# Nanobody variants against a YbgC/FadM family thioesterase

The target was a YbgC/FadM family acyl-CoA thioesterase from Betaproteobacteria.

Target sequence: MQPAFHWPVRVYWEDTDAGGIVFYANYLKFFERARTEWLRSLGLSQRALRDASGGMFVVADSHVKYHRAARLDDLLVVTAQLKEVGQASMTILQQTLLKSEQISTLPAELLCDGSIRIGWVDGATLKPAKIPKNILEALQ

Starting nanobody, numbered sequentially along the chain: QLQLVESGGGLVQAGGSMRLSCAASRNIDYVEMGWHRQAPGKQRELVAKIFQGRIIYADSVKGRFTISRDNTKNTVYLQMNSLKVEDTAVYYCAALDIPRWQDYWGQGTQVTVSS

A model of the two together, with the target as the first chain:
């Protein structure tokens, strides 16, 4: 299994609810940002991929477990780790980690984890299609 | 590869001031930068760190030390005021490249505070 990709996310006011914690659904947005930047780090701009191929990734399944809340101004590190690659979909393990304010460098606290399956679809019909080979090659 | 070069160390009298600099070899936008120090016979400890406007100081230096960064020069500074003999140490620039999840360290610069 390849090493996880990491991406920093600052919790903004818009991410929180009346209780002062991140609204649970917004963790899915954090996961999506990390996947976007992961693909970009591999040379895969999603806009360019759509323009060139006419297809795009969509989320097919999300299974998420919430452990502890994030709060306004927290610095999170969101991970993306490729678990499984099929012909038309792939499974990505993702975590939201809280950066420690009292310890030097590494986040220590798991806030949320998930198993996200994304599938490739034709952009016009939204029907499933095979993942383009250039994408599969970039993932190796 | 991220290279870090510290400068600005030396000898200073207690109560004095000194400014350390750390120049990074590339862009530091998604890099957490910081300073650690190691006194003789002691373990290396965090002094200060900075990432995207968030700053953390060790309790022993709060109010006396200030970390800052200049992104146009890819450089991080440590302004050390009201220096004490206890601040004598080798000061290391440290970086965590978050997307690559990789730590980098400078070679260190000696700071000696005399009474």
């Amino acid at each position: 299994m390849q090493p996880a990709f990491h991406w920093p996310v600052r919790v903004y006011w818009e991410d929180t609810d009346a209780g002062g914690i991140v609204f649970y659904a917004n963790y899915l947005k954090f996961f999506e940002r990390a996947r976007t930047e992961w693909l970009r780090s591999l040379g895969l701009s999603q806009r360019a991929l759509r323009d060139a191929s006419g297809g795009m990734f969509v989320v097919a399944d999300s299974h998420v477990k919430y452990h502890r809340a994030a709060r306004l101004d927290d610095l999170l590190v969101v991970t993306a780790q490729l678990k499984e690659v099929g012909q038309a979909s792939m499974t990505i393990l993702q975590q939201t980690l809280l950066k420690s304010e009292q310890i030097s460098t590494l986040p220590a606290e798991l806030l949320c984890d998930g198993s996200i399956r994304i599938g490739w679809v034709d952009g016009a019909t939204l029907k499933p299609a095979k993942i383009p080979k250039n994408i599969l090659e970039a993932l190796q | 590869q991220l290279q870090l070069v510290e400068s600005g160390g030396g000898l200073v009298q207690a109560g004095g001031s000194m400014r350390l600099s750390c120049a990074a070899s590339r862009n530091i936008d998604y890099v957490e930068m910081g300073w650690h120090r190691q006194a003789p016979g002691k373990q290396r400890e965090l002094v200060a760190k900075i990432f995207q406007g968030r700053i953390i100081y060790a309790d022993s230096v709060k109010g006396r030390f200030t970390i800052s960064r200049d992104n146009t020069k890819n450089t991080v500074y440590l302004q050390m005021n009201s220096l004490k003999v206890e601040d004598t140490a080798v000061y290391y620039c440290a970086a965590l490249d978050i997307p690559r999840w990789q730590d980098y360290w400078g070679q260190g610069t000696q700071v000696t505070v005399s009474s």

All structures and outcomes here were predicted by computation, and none was measured in an assay.

## Side chains in the CDR loops

When E32->R and R54->H were introduced into the starting binder, predicted binding was weakened. They reversed a charge in CDR1 and largely removed one in CDR2. Neither sequence could be placed reliably on the target, so contacts offered no explanation.

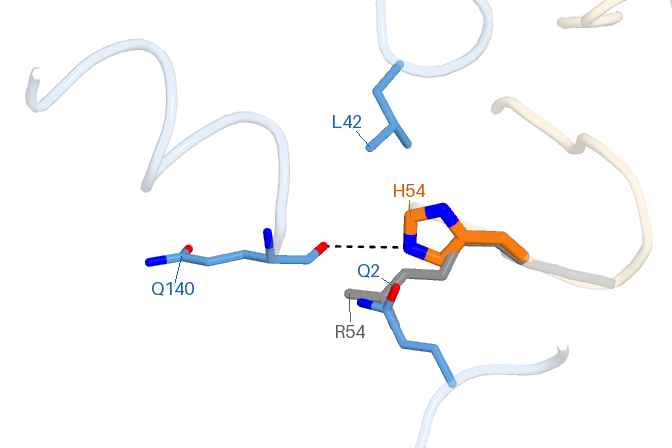
R54->H near target Q2, L42 and Q140, with the old binder overlaid on the new pose, the old side chain gray, the new one orange and target residues blue. In every panel, a dashed line is a polar contact in that particular model; some don't hold up in repeat predictions, and the text doesn't count them.

Grafting Y30->W and Q52->E onto the parent sequence, still the starting design, loosened its modelled grip. CDR1 received a larger ring and CDR2 a negative charge, but their placement was uncertain, and neither was kept.

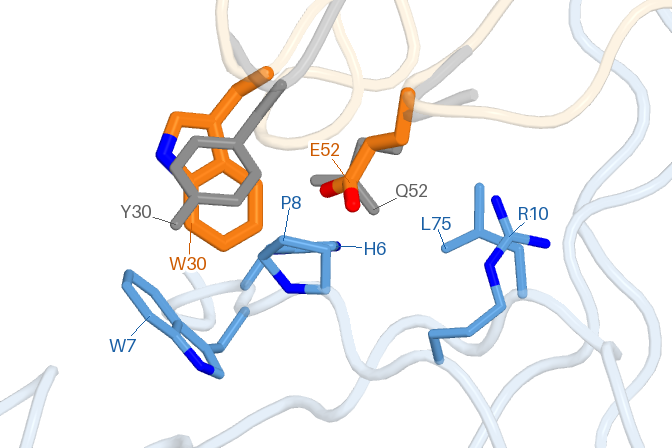
Y30->W and Q52->E near target W7, P8, R10 and L75, with the old binder overlaid on the new pose.

With P99->Y in CDR3, the complex was expected to form less readily. Proline restricts the backbone, so its loss may have changed the loop's shape, although there was no dependable structure to confirm this.

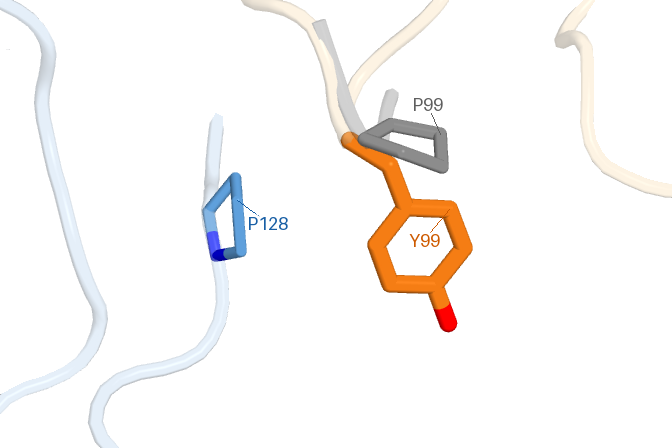
P99->Y near target P128, with the old binder overlaid on the new pose.

When D103->E was introduced into CDR3, predicted binding improved. The binder now took up a defined position, with its E103 hydrogen-bonded to target S104. Glutamate carries the same charge as aspartate on a longer side chain, so the added reach may have helped. This mutant became the parent sequence.

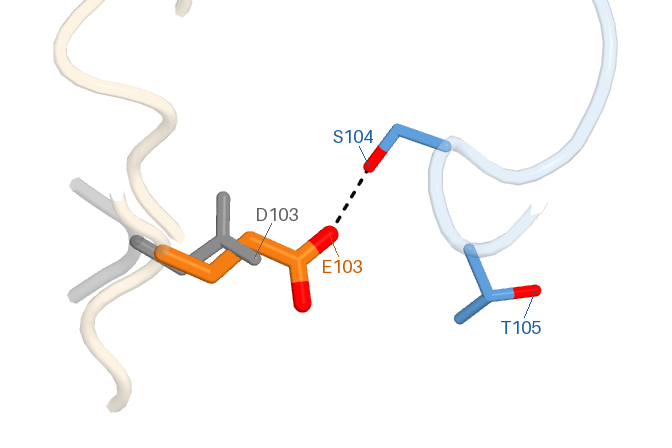
D103->E beside target S104 and T105.

## The target's strands and neighbouring loop

Grafting Y30->P onto the parent sequence greatly loosened its predicted grip. In CDR1, binder Y30 had rested against W7 and P8 on a target strand, whereas the mutant had no settled position. Proline removed the aromatic surface and constrained the backbone, and either could have been responsible.

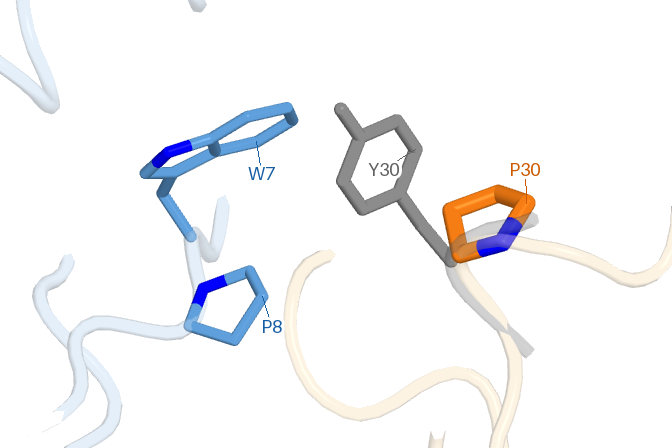
Y30->P overlaid on the parent's pose, with target W7 and P8.

After E32->S and R54->D, the complex was expected to form far less readily, and its geometry became uncertain. Binder E32 had made a salt bridge with target K99. Binder R54 had made another with target E101, despite lying near the like-charged target R10. Losing these pairings probably hurt, but the two mutations could not be judged separately.

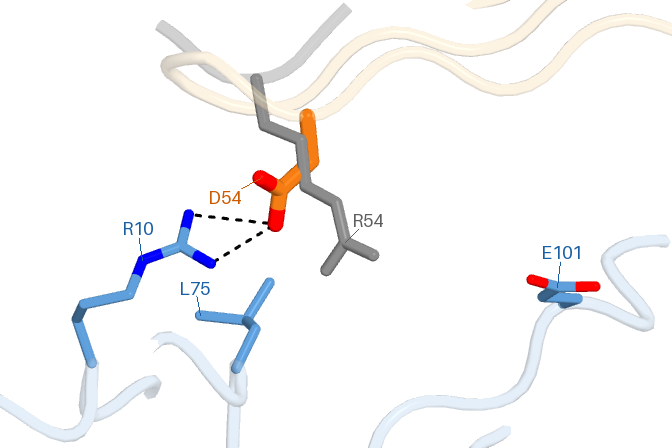
R54->D with target R10, L75 and E101.

When W101->Q was introduced into CDR3, modelled binding was much weaker. Binder W101 had lain against target H6, V77 and K99, spanning strand and loop residues. The mutant could not be positioned with confidence, suggesting that a flexible polar amide was a poor substitute for the broad indole ring.

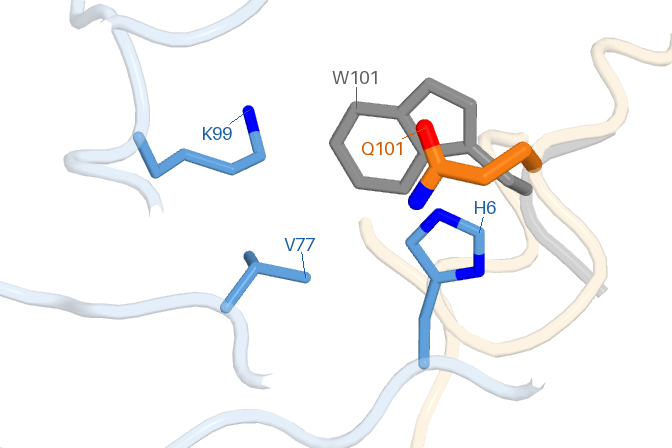
W101->Q overlaid on the parent's pose, with target H6, V77 and K99.

Grafting I98->M and W101->A onto CDR3 sharply loosened the computed grip and left no clear binding mode. Binder I98 had touched target P8, and methionine exchanged its branched shape for a flexible chain. Alanine removed the ring that had covered target H6, V77 and K99. That loss alone might have sufficed, so the effect of methionine remained unknown.

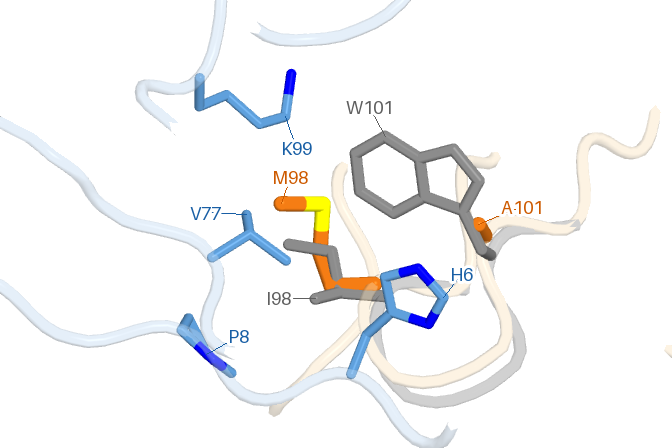
I98->M and W101->A overlaid on the parent's pose, with target H6, P8, V77 and K99.

Once the binder underwent L96->D and E103->N, both in CDR3, the complex was predicted to form much less readily. Binder L96 had only grazed target K99, while binder E103 had hydrogen-bonded to target S104. An aspartate near a lysine might look attractive, but no reliable arrangement emerged. The cost of partly burying a new charge was one possible cause, and the shorter side chain at 103 another.

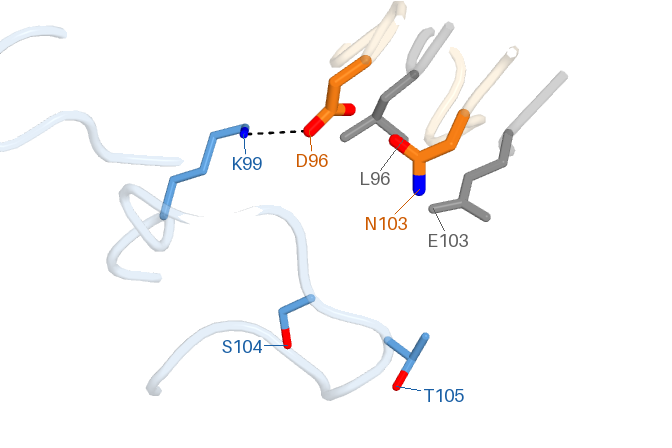
L96->D and E103->N with target K99, S104 and T105.

## Binder position 54 and the CDR3 contacts

When R54->Y and P99->V were introduced, predicted binding fell steeply and the binder's placement became unclear. Tyrosine removed both the salt bridge to target E101 and the like charge beside target R10. Binder P99 had sat against target F5 and W7, with a backbone-to-backbone hydrogen bond to target H6. Valine may have disturbed that fit, though this pair did not isolate it.

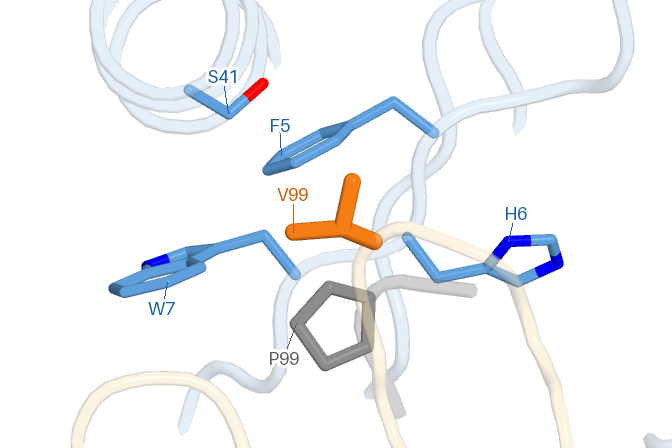
P99->V with target F5, H6, W7 and S41.

Grafting W101->L onto the parent sequence greatly loosened its modelled grip. No trustworthy arrangement replaced the tryptophan's contacts with target H6, V77 and K99. Since leucine failed as glutamine had, hydrophobicity alone seemed insufficient here.

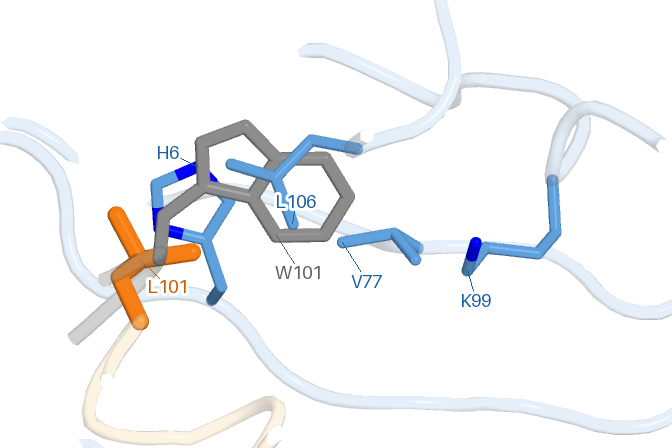
W101->L with target H6, V77, K99 and L106.

With R54->Y and E103->T, the complex was expected to form more readily. Binder Y54 lay against target R10, plausibly replacing repulsion with favourable contact between a ring and an arginine. Binder T103 lacked the hydrogen bond to target S104 and only brushed target I103, S104 and T105. Elsewhere, binder E32, L46 and K49 gained contact with target I103. The hydrogen bonds from binder K49 and P99 to the backbones of target Q102 and H6, respectively, were lost, as was packing between binder W101 and target K99.

Neither mutation could take sole credit, and both entered the parent sequence. The result also pointed to P99->V as the likelier problem in the earlier pairing with R54->Y.

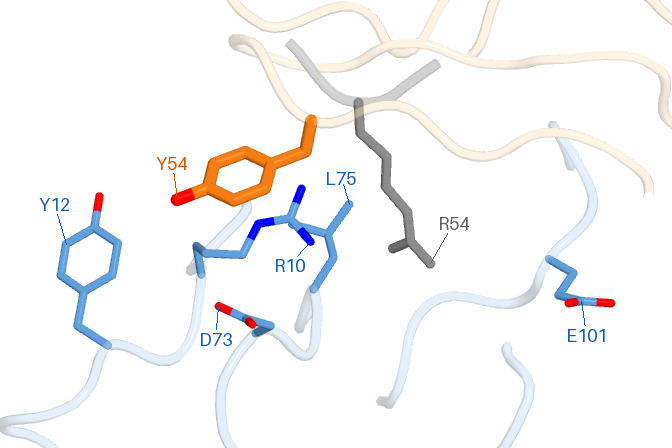
R54->Y with target R10, Y12, D73, L75 and E101.

When Y54->Q and L96->N were introduced, computed binding was greatly weakened. Binder Y54 had leaned on target R10, and binder L96 had by now settled against target K99 and S104. Both packing side chains became polar amides, which may explain why the mutant found no definite position.

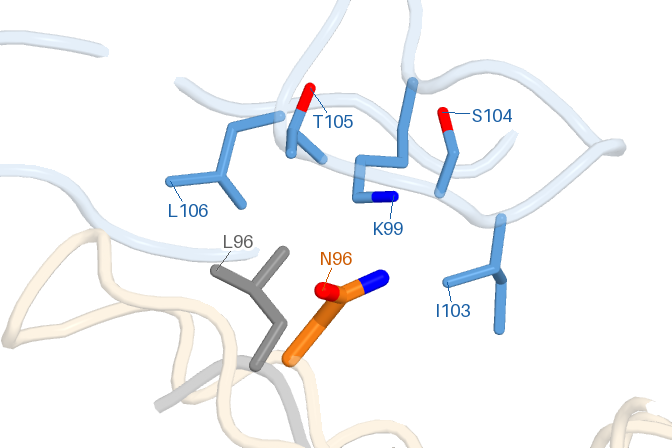
L96->N with target K99, I103, S104 and T105.

## The aromatic contacts and their neighbours

Grafting I98->R and W101->S onto the parent sequence severely loosened its predicted grip. Binder I98 had covered target H6, W7 and P8, while binder W101 had hydrogen-bonded to target H6 and packed against H6, V77 and T105. The mutant's placement was unresolved. A long charged residue and a small polar one probably suited this surface poorly.

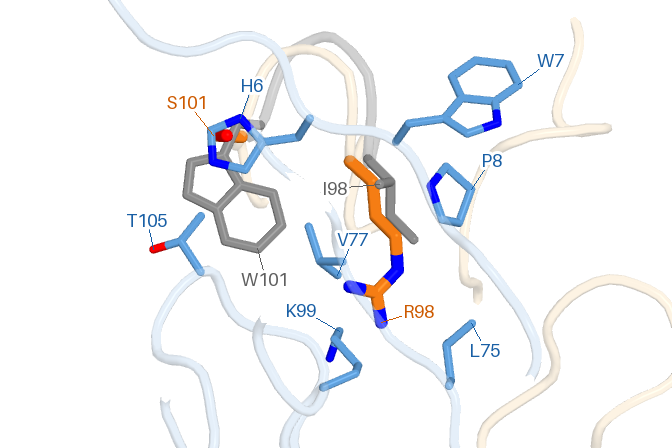
I98->R and W101->S overlaid on the parent's pose, with target H6, W7, P8, V77 and T105.

After Y30->D and Y54->F, the complex was expected to form far less readily and could not be modelled reliably. Aspartate put a charge where binder Y30 had met target W7, whereas phenylalanine kept the ring that had faced target R10. Position 30 was therefore the stronger suspect, but a role for the hydroxyl of binder Y54 was not excluded.

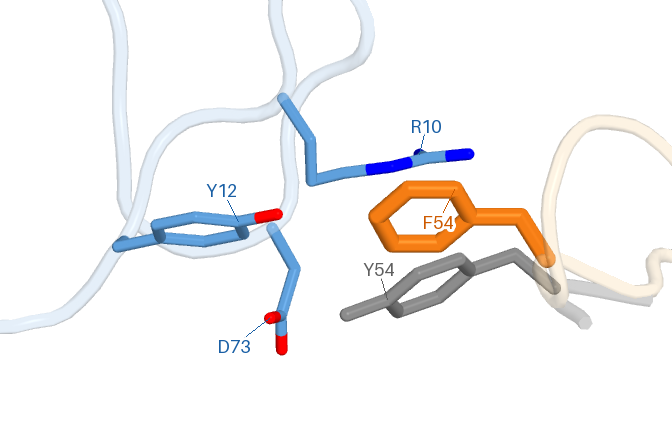
Y54->F overlaid on the parent's pose, with target R10, Y12 and D73.

When Y30->F and W101->S were introduced, predicted binding dropped sharply, leaving the contacts undefined. Phenylalanine retained a ring that could meet target W7, but serine could hardly span target H6, V77 and T105. The earlier single mutations of binder W101 suggested that serine was the main cause.

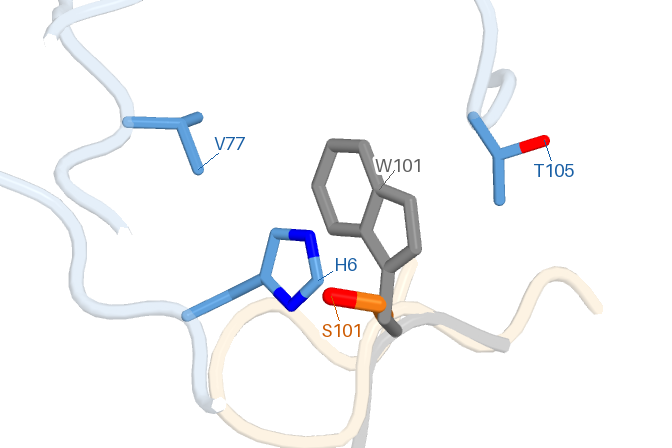
W101->S overlaid on the parent's pose, with target H6, V77 and T105.

Grafting M33->W and W101->F onto the parent sequence greatly loosened its computed grip, and no convincing binding mode remained. Binder M33 in CDR1 had made only glancing contact with target I103, and tryptophan may have crowded its surroundings. Phenylalanine kept position 101 aromatic but lacked the indole NH for hydrogen bonding to target H6. Either mutation could have done the damage.

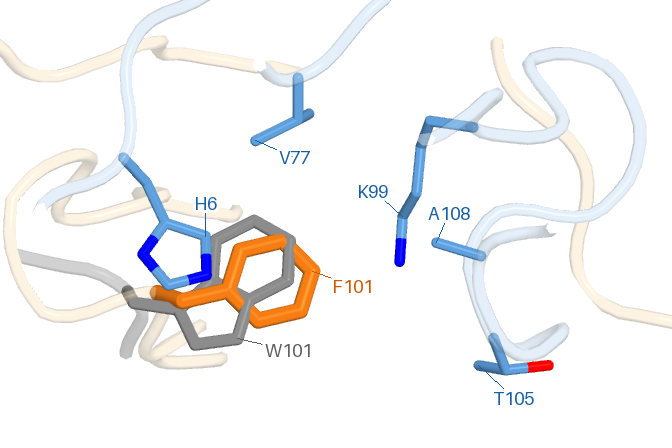
W101->F with target H6, V77, K99 and T105.

## The rim of the interface

With I56->T in CDR2 and Q102->E in CDR3, the complex was predicted to form more readily. Binder I56 had made no consistent contact, and T56 just reached target E101. Binder residue 102 skimmed target T105 both before and after. Meanwhile, binder E32 lost its packing against target I103, and binder I98 lost target H6 and W7. These contacts did not explain the gain. Both mutations were carried forward.

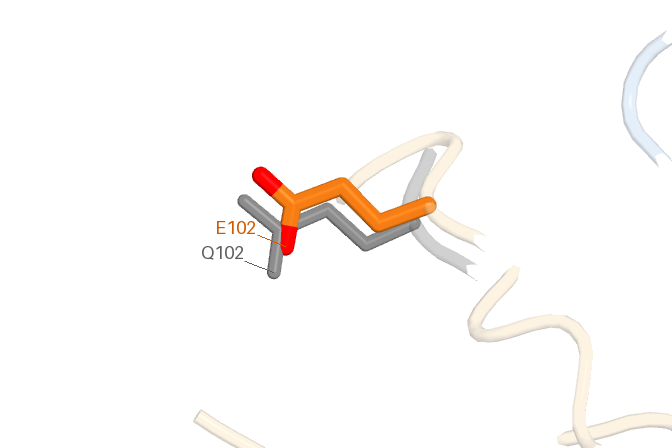
Q102->E, with no target residue near enough to be drawn.

## The interface as a whole

The best design carried R54->Y, I56->T, Q102->E and D103->T, the last by way of glutamate. It ranked far above the start in predicted binding, and its interface was modelled with moderate confidence.

Final sequence: QLQLVESGGGLVQAGGSMRLSCAASRNIDYVEMGWHRQAPGKQRELVAKIFQGYITYADSVKGRFTISRDNTKNTVYLQMNSLKVEDTAVYYCAALDIPRWETYWGQGTQVTVSS

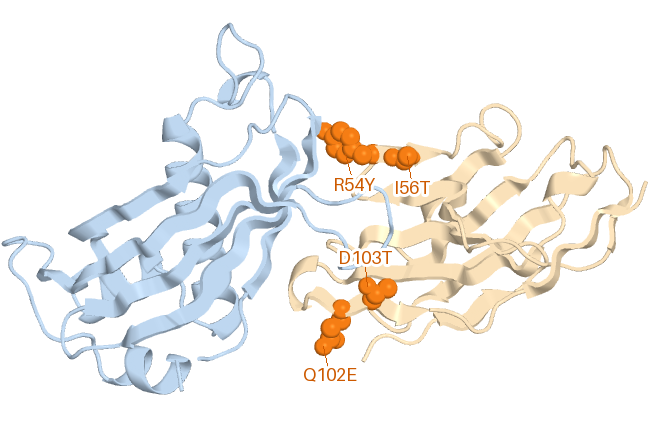
The whole final complex, with the target pale blue, the binder pale orange and side chains that differ from the start as orange spheres.

## What the predictions favoured

Against the target's strands, the predictions favoured aromatic and nonpolar side chains. Binder Y30 and P99 met target W7, binder I98 met target P8 and V77, and binder W101 met target H6, V77 and T105. Single mutations supported keeping Y30, P99 and especially W101. Beside target R10, the preferred designs carried a neutral tyrosine at binder position 54, though that evidence came only from paired mutations.

Along the target's loop, the favoured design paired the acidic binder E32 with target K99 and set the nonpolar binder L96 against target K99 and S104. Binder position 103 could do without its hydrogen bond, at least as threonine alongside Y54. Other modelled contacts went untested: binder F51 lay on target P8 and L75, binder H36, L46, K49 and A94 surrounded target I103, and H36 and K49 also hydrogen-bonded to that loop.

The predictions argued against shrinking binder W101, replacing P99 or removing the aromatic ring at 30. Less directly, they also argued against polar or charged residues at binder positions 96 and 98, and against losing the acid at 32.